Substitutions in a minibinder against a Streptomyces SnoaL-like protein

The target was a SnoaL-like domain-containing protein from Streptomyces, possibly a single domain of a longer chain.

Target sequence: MSAPALPAPHTTPTAPPAPPAPQTAGAGAGAGVDEAAVHALVRDWYAALDRHEEVSGLLRMLAPQGLVMQFPEGTIEGIEGFSLWYETVTHLFFDEIHDITAVHIEPPDPAPGAGGVPGAGGELVRVGVEVRWQTRRWMAPAATSQWLGFDAAQSWTLTPAPDGSLRILTYRVDSLTPLPGSAPL

The site included a helical stretch spanning target S83 to L92, a loop bearing A140 and P141, and a largely hydrophobic pocket lined by F71, F93, W133 and L176.

Starting binder, 90 residues: MKIILSEKEPIKEVEIPSKNGTHKVAVERYKSGDEILIRILDNGKNIASALVPDADEVEVDIKVDGDDYKVDVKADGVTTTAKKVISSAI

Co-folded model of the target and the binder:
């Protein structure tokens, strides 16, 4: 009779490697939209929502000033408004899935007037996002839930940050169309 | 009406009379990192929420006028007015 040896160091699973360092972006240089960065931001945003990541993980994707998010129910402003919204919805919904069905990157506006300063309103990137959202809503305080599914069309504006990343400045849900069988919002 | 929530009693239901009838109001407390999320439901519908400082007890003061609510949440000496819920999680 021998007790099994306890497992050697029982390491907690290591967190995934840190994301790559942000790319350095020259102000106004190159003029074109970094489409790979836009797609990465859209994917990272919904992945974070689906995982219910700590709010700090979402805040790094947002403009620290001037944030406006427009939902059918109303508008939230700034990081504090976002944080309340995020904590509210992550305690209401679970098993969230956001399937990105389209990302439409608008071409930059034509150059400002002759000799204009780049960036004076041409730095923003406008993006259309189409997403299929599925989730379960806890019917608090009961131990029951409802399934919800919606196709959403959204309009975002992105602003460059000093670290070279793109950040969400405005976020608008333009439409919601329920999937068959969805409970209402 | 004033309600006290704690970790041992994080959810309470009360009935609040109003000129439009009696509202069955549930108040719920959830720990969220270094803060506490307070949710307010009226007849099962989530109507307002607030983030307040982490505290052993949280006091929720609910006033109802017809279909209108004013909810103040006091925790650790800080009073926060609860805001209407935006429940689109897209």

The binder laid its sheet against the target helix and extended its C-terminal tail into the pocket. All structures were predicted, and all binding outcomes were computed from their interfaces rather than measured. Each design altered the incumbent, the best binder so far, and was compared with it.

1. E28->F, in binder strand 3, gave a predicted gain in binding. The glutamate had only grazed target A140, whereas the phenylalanine lay against target W138, A140 and P141. This nonpolar patch probably suited an aromatic ring better than a carboxylate. The design became the incumbent.

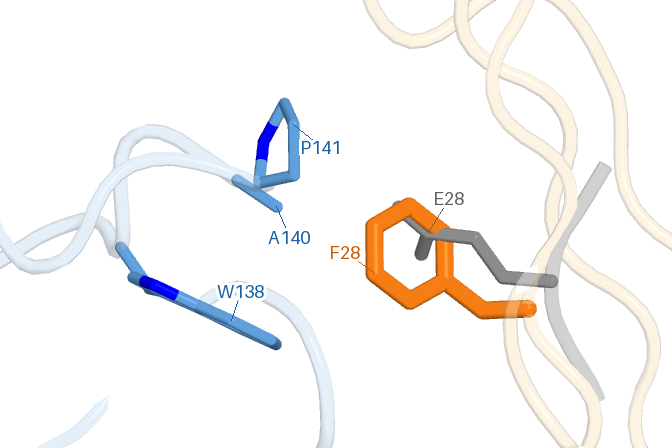
E28->F beside target W138, A140 and P141, with the old side chain gray, the new one orange and target residues blue. In every panel, a dashed line is a polar contact in that particular model; a bond that most other predictions lack is treated as absent in the text.

2. S88->F, in the binder's tail, was predicted to impair binding. The serine had touched target F71 and hydrogen-bonded to E73 through both side chain and backbone. Phenylalanine reached further hydrophobic target residues, including F93, W133, L176 and L185, but lost the bonds to E73. The added bulk may have disturbed the tail's fit, and S88 was retained.

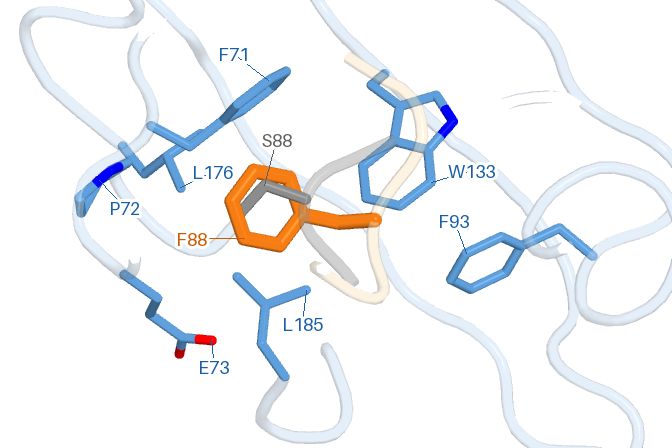
S88->F among target F71, E73, F93, W133 and L176.

3. With G44->L and S88->W together, the binder was less likely to bind, by the model. Loop residue 44, previously without a stable contact, met target M139. The tryptophan touched target F71, P72, L176 and L185 and still hydrogen-bonded to E73, but binder I86 and I90 lost contact with target W85 and A152, respectively. Crowding of the tail would fit design 2, although the leucine could also have contributed. Neither was kept.

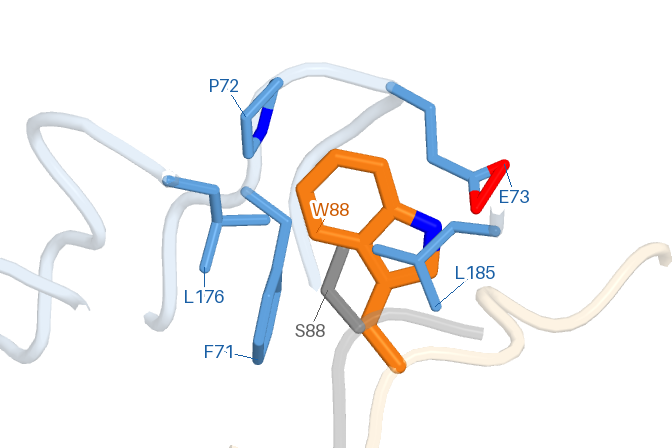
S88->W near target F71, P72, E73, L176 and L185.

4. A50->V and L51->Y, in binder strand 5, produced a large predicted loss. A50 had only brushed target L84, while L51 had rested on S83, L84 and E87. The altered binder could not be placed reliably, so no new contacts could explain the result or apportion it between the substitutions. Both were discarded.

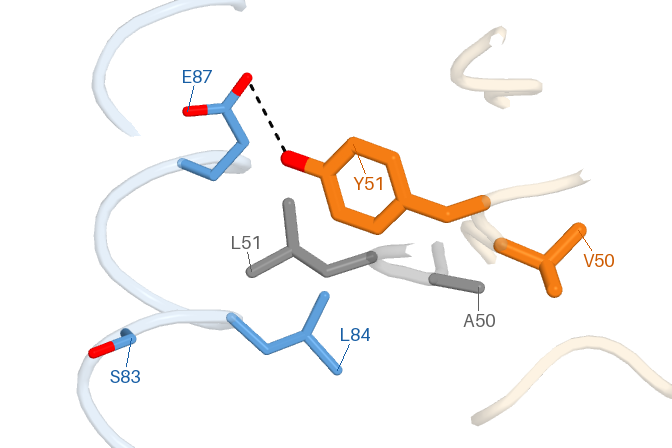
A50->V and L51->Y with target S83, L84 and E87.

5. L37->H, in binder strand 4, was predicted to diminish binding sharply. The leucine had lain against target E87 and H91, and with histidine no dependable binding arrangement emerged. A polar ring may have been a poor replacement for aliphatic packing on this helix. L37 stayed.

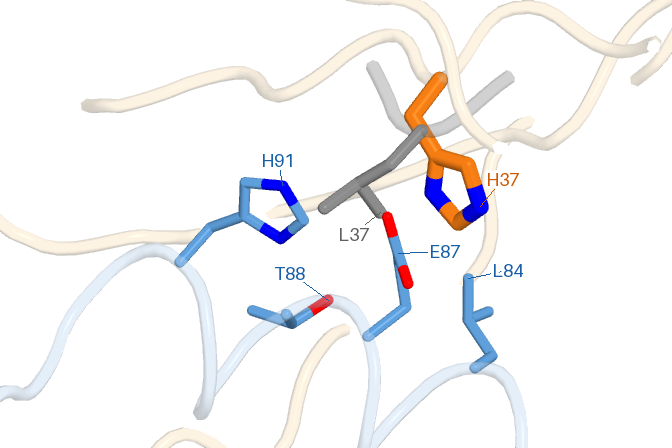
L37->H with target L84, E87, T88 and H91.

6. F28->Y brought a predicted loss. Of the target residues covered by the phenylalanine, tyrosine kept P141 but gave up W138 and A140. As with the original glutamate, a polar tip appeared ill suited to this patch, and the incumbent kept F28.

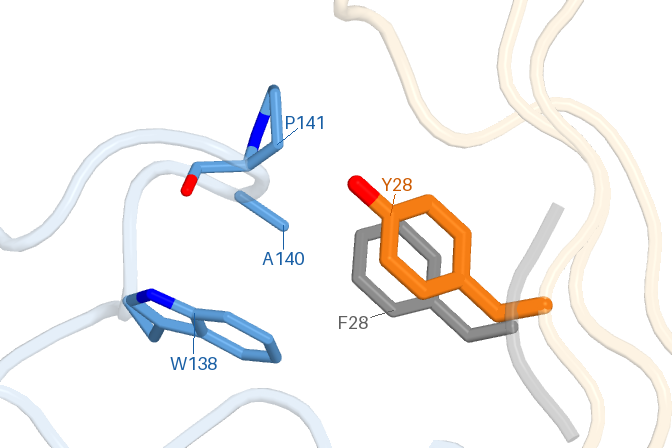
F28->Y beside target W138, A140 and P141.

7. A89->M, in the tail, left predicted binding essentially unchanged. Methionine preserved the alanine's contacts with target V89, F93 and W133 and its backbone hydrogen bond to H98, and also reached L49, T90 and E96. However, binder S87 and S88 lost their backbone bonds to target E73, possibly offsetting the extra packing. The substitution was not adopted.

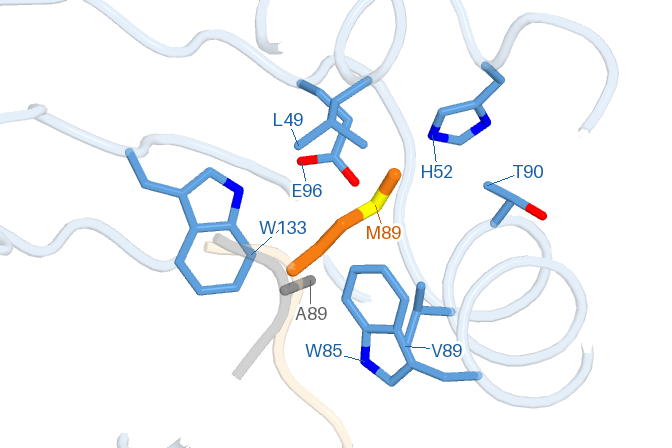
A89->M among target L49, V89, T90, E96 and W133.

8. L51->F made the binder less likely to bind, by the model. The ring met the same target residues as leucine: S83, L84 and E87. Elsewhere, binder L37 lost target H91, and binder S88 lost its contact with target F71 and its backbone bond to E73. The larger side chain may have shifted the sheet on the helix, and L51 remained.

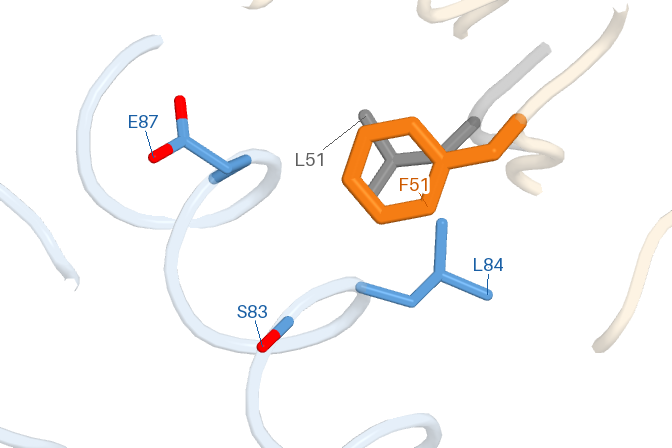
L51->F against target S83, L84 and E87.

9. S32->V, in binder strand 3, was predicted to boost binding greatly. The serine's hydrogen bond to target E87 gave way to valine packing against the same residue. An exposed hydrogen bond can be worth little in competition with water, and valine favors strand geometry, but this one contact did not fully explain so large an effect. The design became the incumbent.

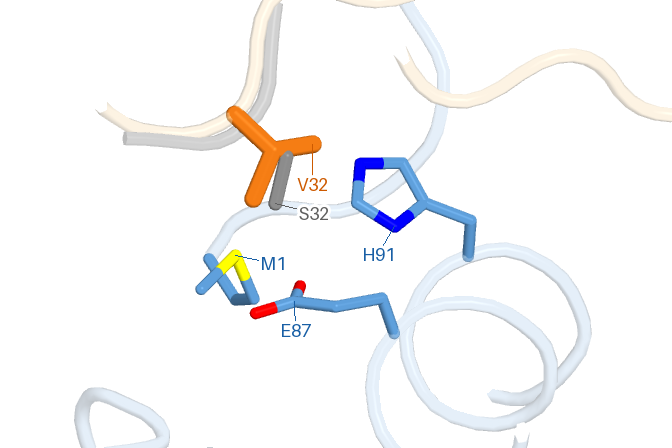
S32->V near target E87 and H91.

10. For E13->F, in binder strand 2, the result was a predicted loss. Phenylalanine turned a marginal contact with target P141 into a closer one. The contacts offered no explanation for the decline, and E13 was retained.

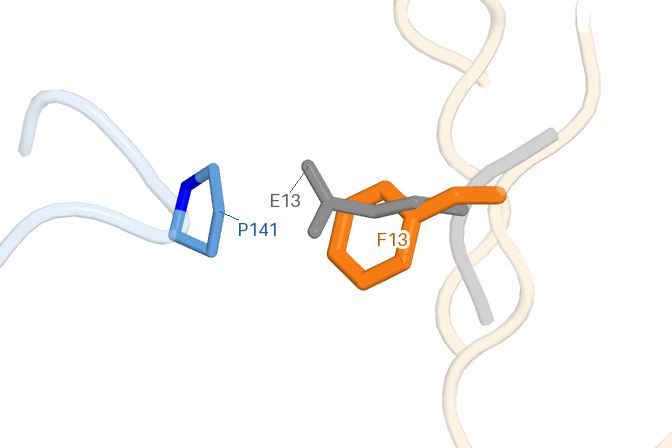
E13->F beside target P141.

11. Y30->I, in binder strand 3, was predicted to impair binding. Both side chains rested on target H91, though isoleucine may have covered the imidazole less well than the aromatic ring had. The incumbent was unchanged.

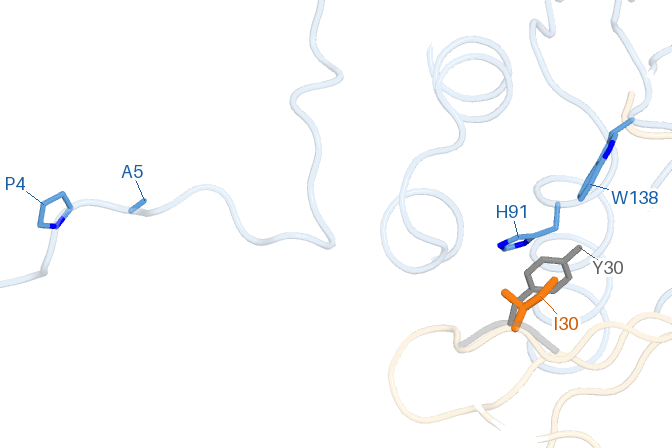
Y30->I near target H91 and W138.

12. Combining S49->A and L51->I in binder strand 5 led to a large predicted loss. Alanine touched target L84 but lost the serine's packing and hydrogen bond with T88. Isoleucine kept target L84 while losing S83 and E87, and binder I86 lost a backbone bond to target W85. The hold on the helix apparently loosened, although neither substitution was tried alone. Neither was carried forward.

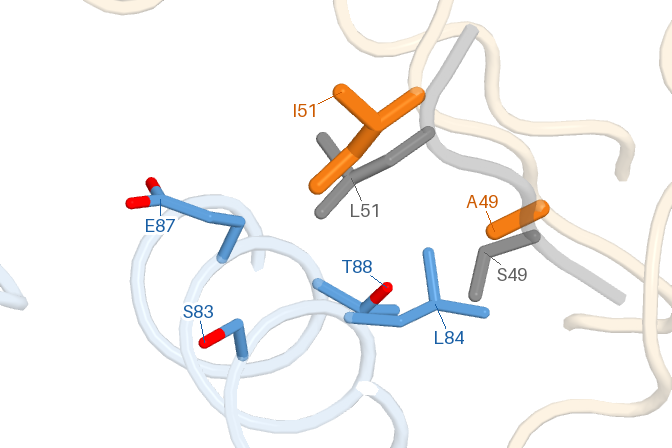
S49->A and L51->I along target S83, L84, E87 and T88.

13. L41->F, in binder strand 4, made no appreciable difference to predicted binding. The ring kept the leucine's contact with target A140 and added L92, suggesting room for a larger hydrophobic residue but little reward for it. L41 stayed.

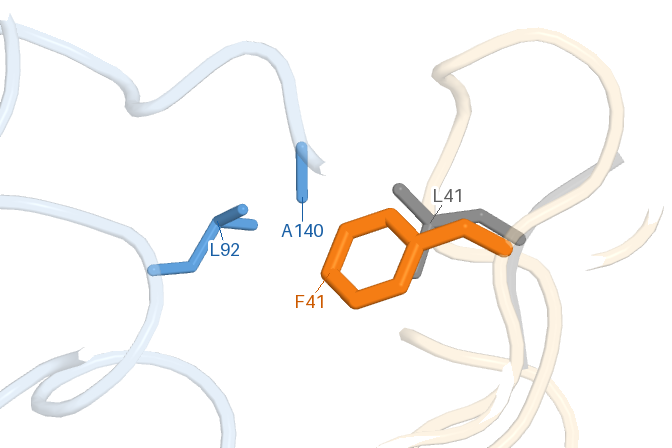
L41->F near target L92 and A140.

14. Y30->I paired with R39->Q was predicted to improve binding. Residue 30 remained on target H91. In strand 4, arginine had touched H91 and hydrogen-bonded to its backbone, whereas glutamine lay against target T88. Binder G44 gained a backbone-to-backbone hydrogen bond with target A140, and binder E13 and A26 settled against target P141, although some tail contacts were lost. Because Y30->I alone had been unfavorable in design 11, the gain pointed to Q39, at least alongside I30. The shorter, neutral side chain may have let the sheet sit closer to the target loop. Both substitutions entered the incumbent.

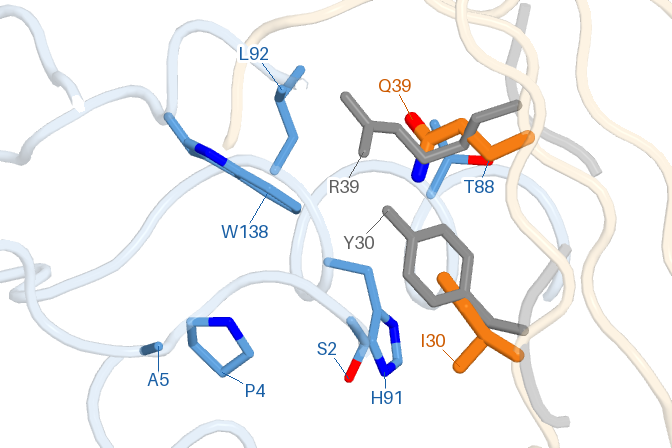
Y30->I and R39->Q near target T88, H91, L92 and W138.

15. A50->E, in binder strand 5, was predicted to diminish binding. Like alanine, glutamate only skimmed target L84. Binder Q39 gained a hydrogen bond to the backbone of target T88, but binder G44 lost its bond to target A140, and binder S49 and L51 lost target L84 and S83, respectively. A longer, charged side chain may have unsettled the sheet's position. A50 was retained.

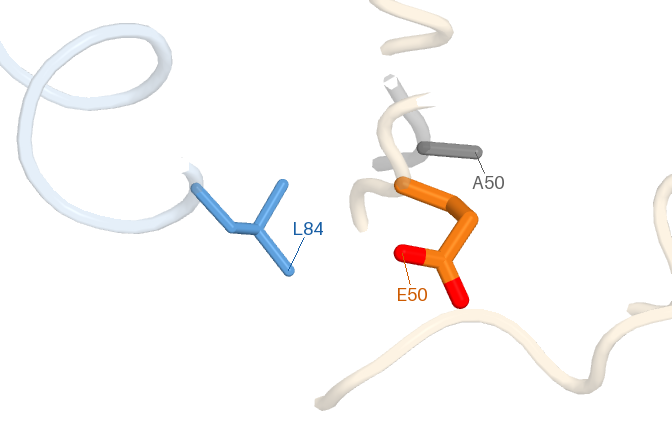
A50->E beside target L84.

Design 14 was the best overall, carrying E28->F, Y30->I, S32->V and R39->Q. Its interface was modelled with confidence, and it showed a large predicted gain over the starting binder.

Final sequence: MKIILSEKEPIKEVEIPSKNGTHKVAVFRIKVGDEILIQILDNGKNIASALVPDADEVEVDIKVDGDDYKVDVKADGVTTTAKKVISSAI

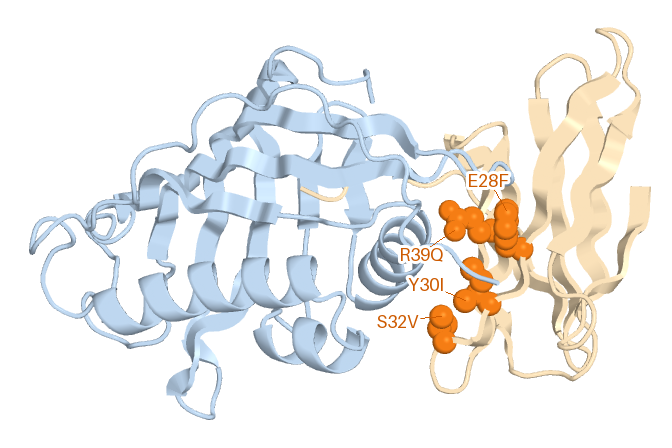
The final complex, with the target pale blue, the binder pale orange and side chains that differed from the start as orange spheres.

Against the target helix, the predictions favored aliphatic binder residues: V32 on E87, L37 on E87 and H91, and L51 on S83, L84 and E87. Target T88 was met by polar S49 and Q39, the latter favored together with I30. The target's W138, A140 and P141 patch preferred phenylalanine at binder position 28, without a hydroxyl. In the tail, I86, A89 and I90 supplied hydrophobic packing and backbone hydrogen bonds to target W85, H98 and Y171, while position 88 did best as a small serine. The predictions argued against aromatic residues at binder positions 13, 51 and 88, histidine at 37, glutamate at 50, and the S49->A and L51->I pair. Extra bulk at 41 or 89 added contacts without a predicted benefit.